The chemical problem at this site on a Fic family protein from Holdemanella is to cover exposed aromatic and aliphatic side chains while satisfying the charged groups among them, many of them acidic. The binder facing this largely helical surface is an antibody Fv.

Target: MINPFKTTKPADVETELDALLEKFQNKGVLSFEDIVEFHVCFERIHPFGDGNGRTGRMILFKQCLQNSHIPFVLLDRDRAFYLRGLKEWDFERNYLIDTLLTQQDIYASVCEQFDIFKDFGQKELSKNKIVDKND

Starting design: VH: QVQLQQPGAELVQPGTSVRLSCKASGYTYRSSSVHWVKQRPGQGLEWIGEILTRGGYTNYNEKFKTKATLTVDKSSSTAYMQLSSLTSEDSAVYYCTRKNPKDPEKYYWGQGTLVTVSA VL: DIQMTQSPASLSASVGETVTITCRASGNIKSRLAWYQQKQGKSPQLLVYNADELADGVPSRFSGSESGTQYSLKINSLQPEDFGSYYCQHVYKNVRTFGSGTKLELK

The predicted pose of the binder on its target:
């Protein structure tokens, strides 16, 4: 497991994790950016001795499903961009968001190829379209 | 090789709006944010804002929040910036830039659009 | 928010001289500083990123350095093509800030 940034001190982990959970529990329906922010905060807290990356990505996948976003998995070939995105979050958060949106597009494309979304209609795929009228 | 195409010049009247375009060839769905930069004649560079072509997320320089509106048309690989309520202070060259999809430390720059606001 | 103070605003020098341009950040930017060159009538071109990493194709006479919150661009043995304007730039919380610029002119 590679963590490209400094993590929470062991003594502070429980307090910071509780605060993280409360913050996002109070938001109602999470946007994609909210879910990514949770993921970054989780990885910075680093609450487990092992498996934080896998656990964090599993939570990310589940949060997408719970909030009506198409989920995704991180491809090995994009791991360097993902780790760089985690490192740059305080400077350029769109670095990570771009990387994860790309994984989402790949996942959606695979799902379309096997007709996974056909019975649930185009709504899920259209939620991932670029919205060109922000503001 | 990615190329960013911008119109060379726009002549506009005060109080009106103008929409500037930035079209990329070789656009990928791994795509990056598009940034807009203002440079008045003989002056330095000012960052206006960015829009993420996937998902439409925007970040603006506070100075430009009410002046500029960023949008994107993914189907044509074109980013747009609308400048509203034009004044002489808006006369400038406006550059667009996009992150190189193969080298995230590098950006492609358009050649700039010269906007001239004249009565 | 992080402010950048670039100096000098202008600089006259002869071919063959060595010059240094500086940017001071108001806080810790963790080496996230780039240097751009802009020749008259052209778009900016990246010279240095991450404070001291030379972009591909940039001559080795250019170098970047960092000391605390001060960042420097050094140009050894100036060439005729080096005259123009230079800008530092950083990003923090998705906000990009350019320095005010340094105009490097032939003496």
């Amino acid at each position: 497991m590679i963590n490209p940034f400094k993590t929470t001190k062991p003594a502070d982990v429980e307090t910071e994790l509780d605060a993280l959970l409360e913050k996002f529990q109070n938001k109602g329906v999470l946007s994609f950016e909210d879910i990514v922010e949770f993921h970054v905060c989780f990885e910075r807290i680093h609450p487990f001795g092992d498996g934080n990356g896998r656990t964090g990505r599993m939570i990310l996948f589940k949060q997408c499903l719970q909030n009506s976003h198409i989920p995704f998995v991180l491809l090995d070939r994009d791991r360097a961009f993902y780790l760089r995105g985690l490192k740059e979050w305080d400077f350029e958060r769109n670095y990570l968001i771009d990387t994860l949106l790309t994984q989402q597009d790949i996942y959606a494309s695979v799902c379309e190829q096997f007709d996974i979304f056909k019975d649930f209609g185009q709504k899920e795929l259209s939620k991932n379209k670029i919205v060109d009228k922000n503001d | 090789q990615v190329q960013l195409q911008q119109p060379g010049a726009e002549l506009v009247q005060p109080g009106t709006s103008v929409r500037l375009s930035c079209k990329a060839s070789g656009y990928t769905y791994r795509s990056s944010s598009v940034h807009w930069v203002k440079q008045r004649p003989g002056q330095g560079l000012e960052w206006i804002g960015e829009i993420l072509t996937r998902g439409g997320y925007t970040n603006y320089n506070e100075k430009f929040k009410t002046k500029a509106t960023l949008t994107v048309d993914k189907s044509s690989s074109t980013a747009y910036m609308q400048l509203s309520s034009l004044t002489s202070e808006d006369s400038a060259v406006y550059y667009c830039t996009r992150k190189n999809p193969k080298d995230p430390e590098k950006y492609y720059w358009g050649q700039g659009t010269l906007v001239t606001v004249s009565a | 928010d992080i402010q950048m103070t670039q100096s000098p605003a202008s600089l006259s020098a002869s071919v063959g001289e060595t010059v240094t341009i500086t940017c001071r950040a108001s806080g810790n930017i963790k080496s996230r500083l780039a240097w751009y060159q802009q020749k008259q009538g052209k778009s900016p071109q990246l010279l240095v990123y991450n404070a001291d990493e030379l972009a591909d194709g940039v001559p080795s006479r250019f170098s970047g350095s960092e000391s605390g919150t001060q960042y420097s661009l050094k140009i050894n043995s100036l060439q005729p093509e080096d005259f123009g304007s230079y800008y530092c730039q950083h990003v923090y919380k998705n906000v990009r800030t350019f320095g005010s610029g340094t105009k490097l002119e032939l003496k």

All structures and outcomes here are computed, and none has been measured. Numbering is sequential along each chain. Binder residues are labelled heavy or light, and unlabelled residues belong to the target.

At the start, the light chain gathers around Phe91, with light Arg32 and light Arg96 forming salt bridges to Glu88 and Glu92. Heavy Leu52 lies against Asn94, Ile97 and Asp98. Each mutant is made from the current lead, initially this design, and compared with it.

My guess from the predictions is that heavy R54L with light V91S greatly weakens binding. In the lead, heavy Arg54 pairs with Asp105, hydrogen-bonds to Gln104 and rests on Leu101, while light Val91 touches Phe91 and Glu92. The mutant cannot be placed reliably on the target. Losing the charge, the nonpolar contact or both could be responsible.

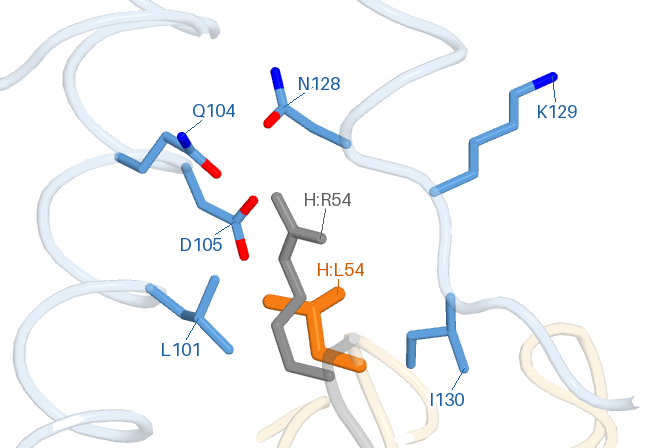
Heavy R54L is overlaid on the earlier pose, with the old side chain gray, the new one orange and target residues, including Leu101, Gln104 and Asp105, blue. In every panel, a dashed line is a polar contact in that particular model; the text counts only contacts that most of the models share.

The predicted outcome of heavy R30K with heavy S31K is a loss of target engagement. Heavy Arg30 has no steady contact and heavy Ser31 only grazes Asp98. In their place, heavy Lys30 brushes Asp105 and heavy Lys31 meets Thr102. The pose shifts and heavy Tyr29 loses Thr102, so the longer side chain at heavy position 31 may just displace an existing contact.

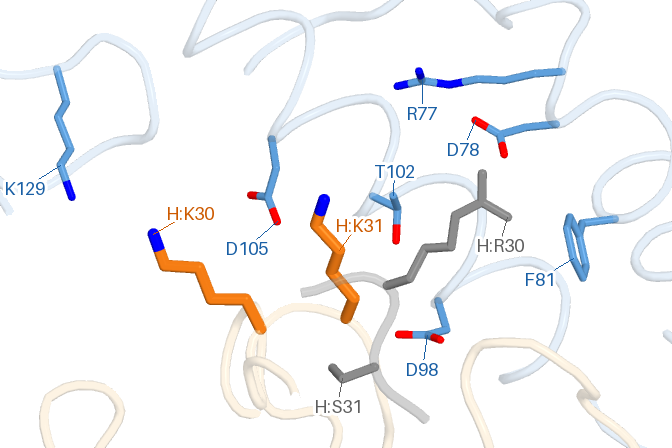
Heavy S31K and R30K are shown with Asp98, Thr102 and Asp105.

In terms of modelled binding, heavy T53L with heavy G55D presumably makes a binder inferior to the current lead. Neither original residue holds the target steadily, and the mutant has no dependable pose, so contacts do not explain the result. One possibility is that this loop needs glycine's backbone freedom.

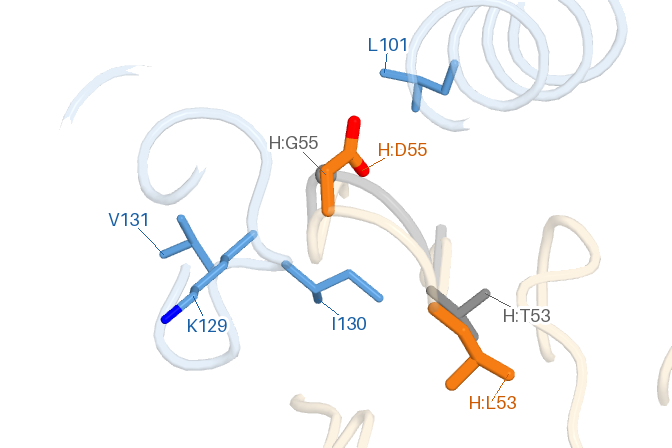
Heavy G55D and T53L are overlaid on the earlier pose, with Leu101, Lys129 and Ile130.

The predicted effect of heavy T53V, heavy E105D and light K30E is stronger binding. Heavy position 53 stays out of contact, the shorter heavy Asp105 gives up the glutamate's salt bridge to Arg84, and light Glu30 lies on Phe91 as the lysine did. Elsewhere, heavy Asn59 gains a hydrogen bond to Arg93. No single edit can be credited, and all three enter the current lead.

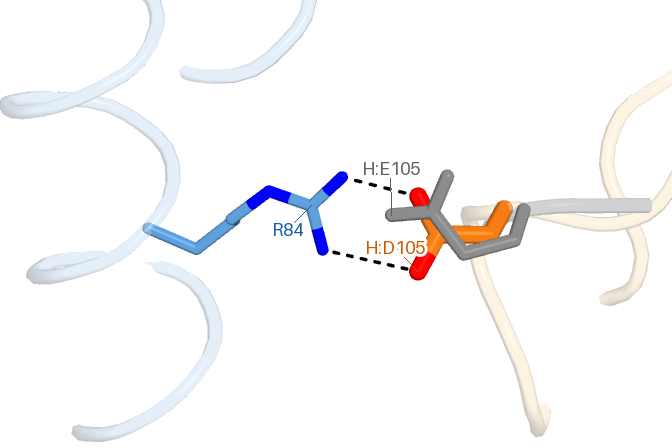
Heavy E105D is shown with Arg84.

In the modelling, heavy Y57K appears to compromise binding. The tyrosine rests on Ile97, whereas the lysine brings a positive charge close to Arg93. Heavy Asn59 loses its bond to that arginine, although light Arg32 gains packing with Glu88. Repulsion and the missing ring plausibly explain the loss.

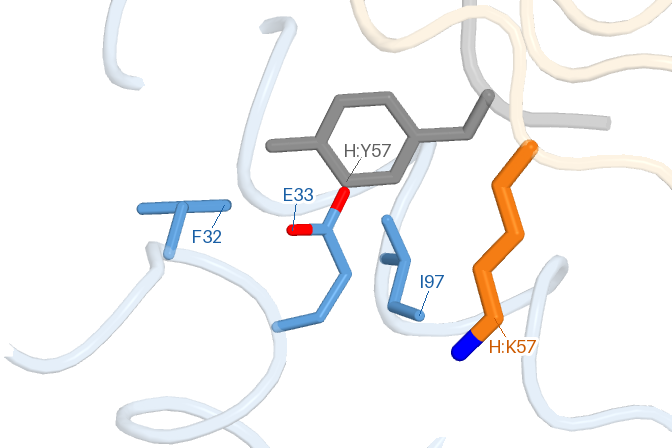
Heavy Y57K is shown with Phe32, Glu33 and Ile97.

I expect that heavy D105Y, heavy Y107K and light Y92V together leave binding about unchanged. Heavy Tyr105 reaches Arg84 with a hydrogen bond, and heavy position 107 remains without a steady partner. Light Val92 only skims Asp90, where the tyrosine lay on Phe91. The heavy chain gains contacts with Asp98, Asn94 and Glu92, but light Asn94 loses its backbone bond to Phe91 and light Arg96 its salt bridge. These changes may cancel, and the edits are not kept.

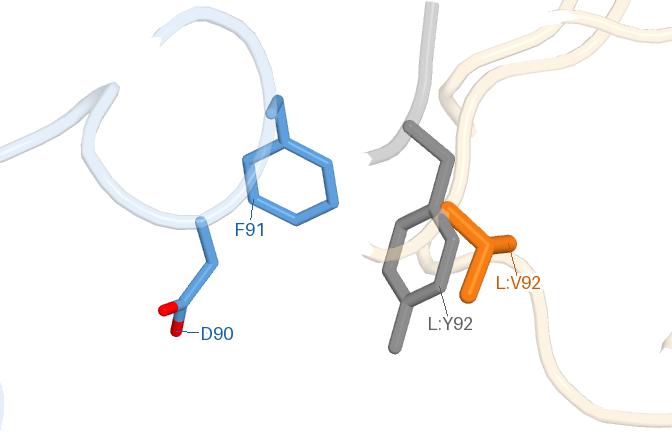
Light Y92V is shown with Asp90 and Phe91.

For heavy S32H, heavy S33Y and light N94W, the computed outcome is poorer engagement. Both serines graze Asp98, while heavy His32 has no steady contact and heavy Tyr33 meets Asn94. Light Trp94 spreads over Trp89, Asp90, Phe91 and Arg93, trading the asparagine's hydrogen bonds with the Phe91 and Arg93 backbones for one with that of Trp89. The pose shifts and heavy Lys102 reaches Tyr95, Asp98 and Thr99. The added bulk may buy contacts at the expense of overall fit.

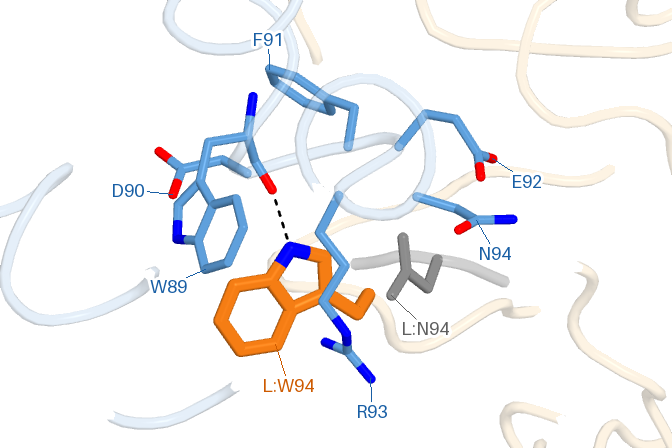
Light N94W is shown with Trp89, Asp90, Phe91 and Arg93.

Heavy S32D with heavy R54K is predicted to bind on par with the current lead. Heavy Asp32 loses the serine's faint touch on Asp98. Heavy Lys54 packs less widely than arginine but keeps the Asp105 salt bridge, the Thr102 hydrogen bond and contact with Leu101, suggesting that either cation can serve here. In the shifted pose, heavy Tyr57 meets Phe32, and heavy Glu50 nears the like-charged Glu92. The lead stays as it is.

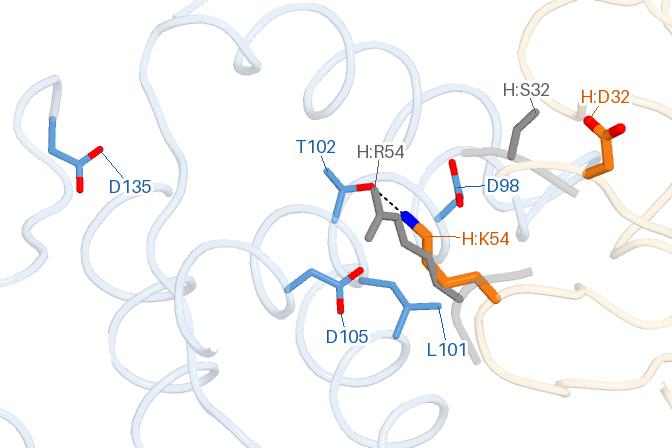
Heavy R54K and S32D are shown with Asp98, Leu101, Thr102 and Asp105.

The expected effect of light R32S is that binding gets weaker. Serine still touches Phe91 but cannot replace the arginine's salt bridge to Glu88. Because this edit comes alone, it is good evidence that a long, positive side chain suits this position.

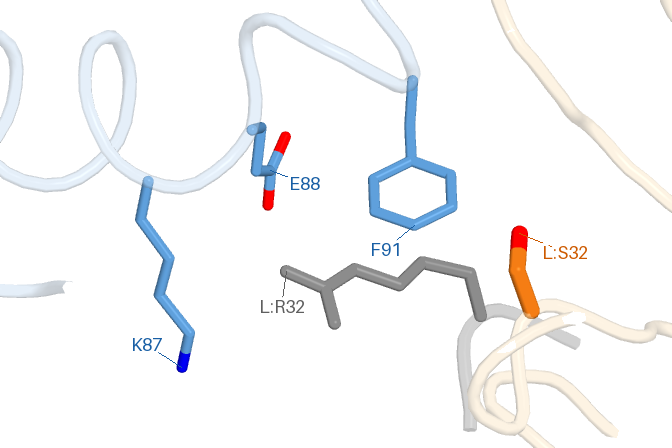
Light R32S is shown with Lys87, Glu88 and Phe91.

By the calculations, heavy S33T with heavy K102R appears to boost binding. Heavy Thr33 settles on Asn94, where serine only grazed Asp98. Heavy Arg102 replaces an unengaged lysine, pairing with Asp98 and lying against Phe81, Tyr95 and Thr99. Heavy Arg30 also gains a salt bridge to Asp105, heavy Ser31 a hydrogen bond to Asp98, and heavy Pro101 contact with Asn94. Threonine's extra methyl and arginine's flat, charged head could each contribute, and both edits are carried forward.

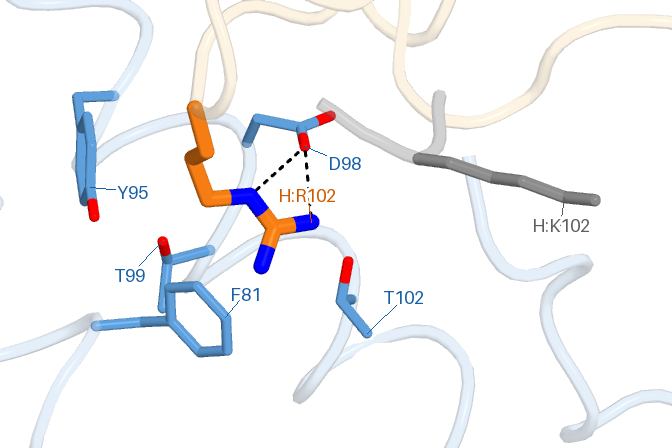
Heavy K102R is shown with Phe81, Tyr95, Asp98 and Thr99, the old binder overlaid on the new pose.

My prediction is that heavy T33K, heavy R54K and light I29T weaken binding severely. In the lead, heavy Thr33 sits on Asn94, heavy Arg54 now bridges both Asp98 and Asp105, and light Ile29 just reaches Phe91. No trustworthy pose emerges for the mutant. Heavy Lys54 was tolerated earlier, which casts suspicion on the other edits, but the background has since changed.

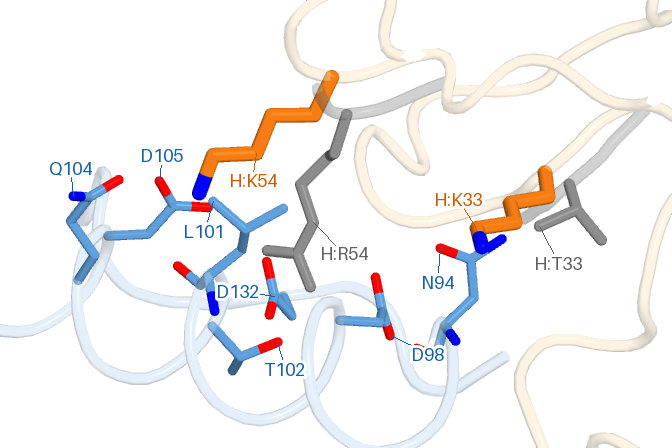
Heavy R54K and T33K are overlaid on the earlier pose, with Asn94, Asp98 and Asp105.

The modelled outcome of heavy P101L is improved engagement. Proline touches Asn94 and Asp98, whereas leucine lies on Tyr95 and Asp98 and makes a backbone hydrogen bond to Arg84. Heavy Arg102 leaves Tyr95 and Asp98 to pair with Asp78, while heavy Leu52 gains contact with Asp98 and heavy Tyr57 with Leu101. Removing the proline ring may let the loop settle with a larger nonpolar group against Tyr95. This mutant becomes the current lead.

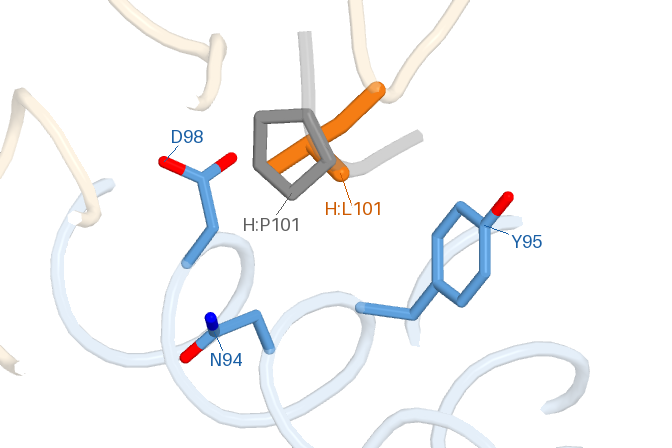
Heavy P101L is shown with Asn94, Tyr95 and Asp98.

In terms of predicted binding, heavy R102K presumably leaves the design level with the current lead. Lysine keeps the contact with Phe81 but drops the Asp78 salt bridge, and heavy Arg30 gains a hydrogen bond to the Ile130 backbone. That salt bridge seems dispensable in this setting, though the lead retains arginine.

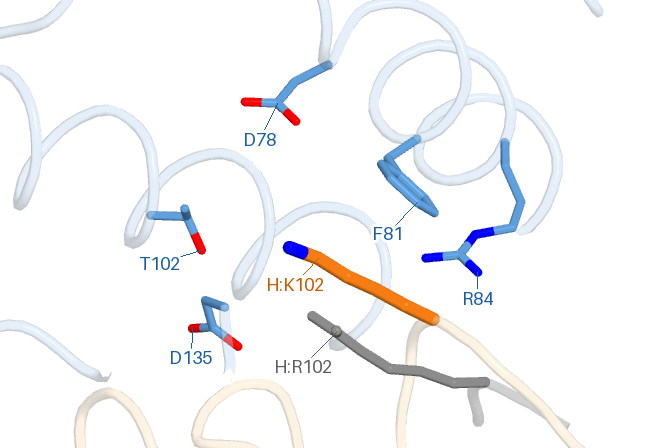
Heavy R102K is shown with Asp78, Phe81 and Arg84.

The expected effect of light V91H with light Y92I is weaker binding. Both positions still touch Phe91, but the histidine lacks the valine's contact with Glu92. Heavy Leu101 moves from Arg84 and Tyr95 to Glu92 and Asn94, heavy Arg102 loses Asp78, and heavy Glu50 approaches the negative Glu92. The light-chain edits thus seem to disturb the heavy chain's fit too.

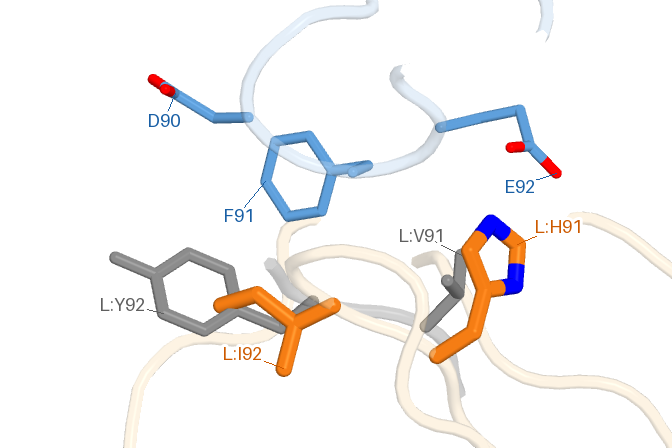
Light V91H and Y92I are shown with Asp90, Phe91 and Glu92.

As computed, heavy L101K with light V91I appears to impair binding. The lysine keeps leucine's contacts with Tyr95 and Asp98, adding Phe81 and a salt bridge to Asp98, but lacks the backbone bond to Arg84. Light Ile91 touches the same residues as valine. The missing bond, the cost of partly burying a charge or crowding by isoleucine could outweigh the new ion pair.

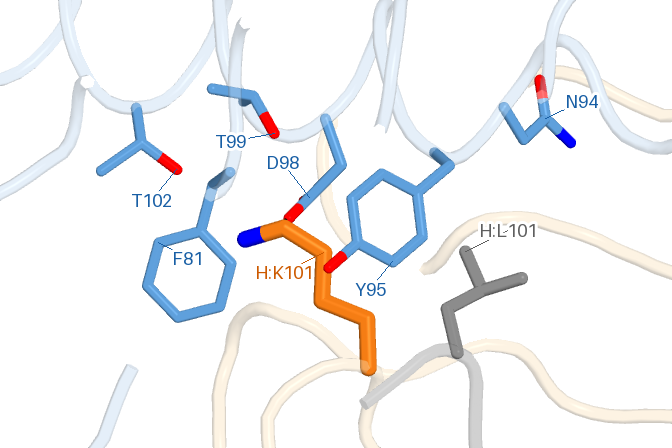
Heavy L101K is shown with Phe81, Tyr95 and Asp98.

The best design overall carries heavy S33T, T53V, P101L, K102R and E105D with light K30E. It is predicted to bind far better than the start, with a confidently modelled interface.

Final design: VH: QVQLQQPGAELVQPGTSVRLSCKASGYTYRSSTVHWVKQRPGQGLEWIGEILVRGGYTNYNEKFKTKATLTVDKSSSTAYMQLSSLTSEDSAVYYCTRKNLRDPDKYYWGQGTLVTVSA VL: DIQMTQSPASLSASVGETVTITCRASGNIESRLAWYQQKQGKSPQLLVYNADELADGVPSRFSGSESGTQYSLKINSLQPEDFGSYYCQHVYKNVRTFGSGTKLELK

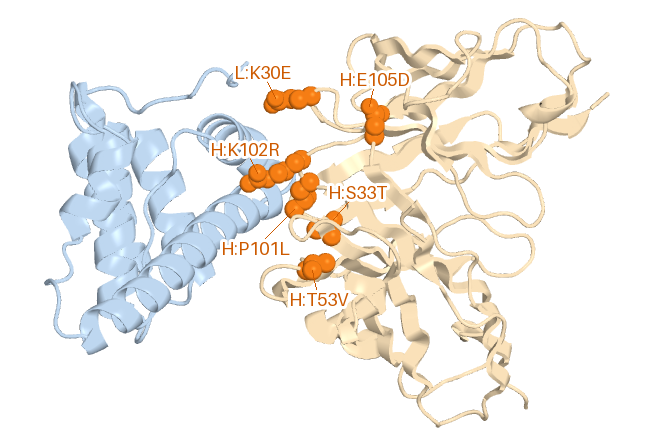
The final complex shows the target in pale blue, the binder in pale orange and the side chains changed from the start as orange spheres.

The predictions favor long, positive side chains facing the target's acids: arginine at light position 32 for Glu88, and arginine at heavy position 54 for Asp98 and Asp105, with lysine tolerated there in one background. Light Arg96 and heavy Arg30 add salt bridges to Glu92 and Asp105, and either arginine or lysine serves at heavy position 102, beside Phe81.

Between these charges, the favored interface puts heavy Leu101 on Tyr95, the only gain isolated by a single edit, and heavy Leu52 and Tyr57 on Ile97. Light Val91 and Tyr92 cover Phe91, compact heavy Thr33 meets Asn94, and light Asn94 hydrogen-bonds to the target backbone. The predictions argue against placing a cation beside Arg93 or removing the partner of Glu88. More tentatively, since those edits came in groups, they disfavor losing the charge at heavy position 54, replacing heavy Gly55, putting lysine at heavy position 31 or 101, and adding bulk beyond threonine at heavy position 33 or beyond the original residues at light positions 91 and 94.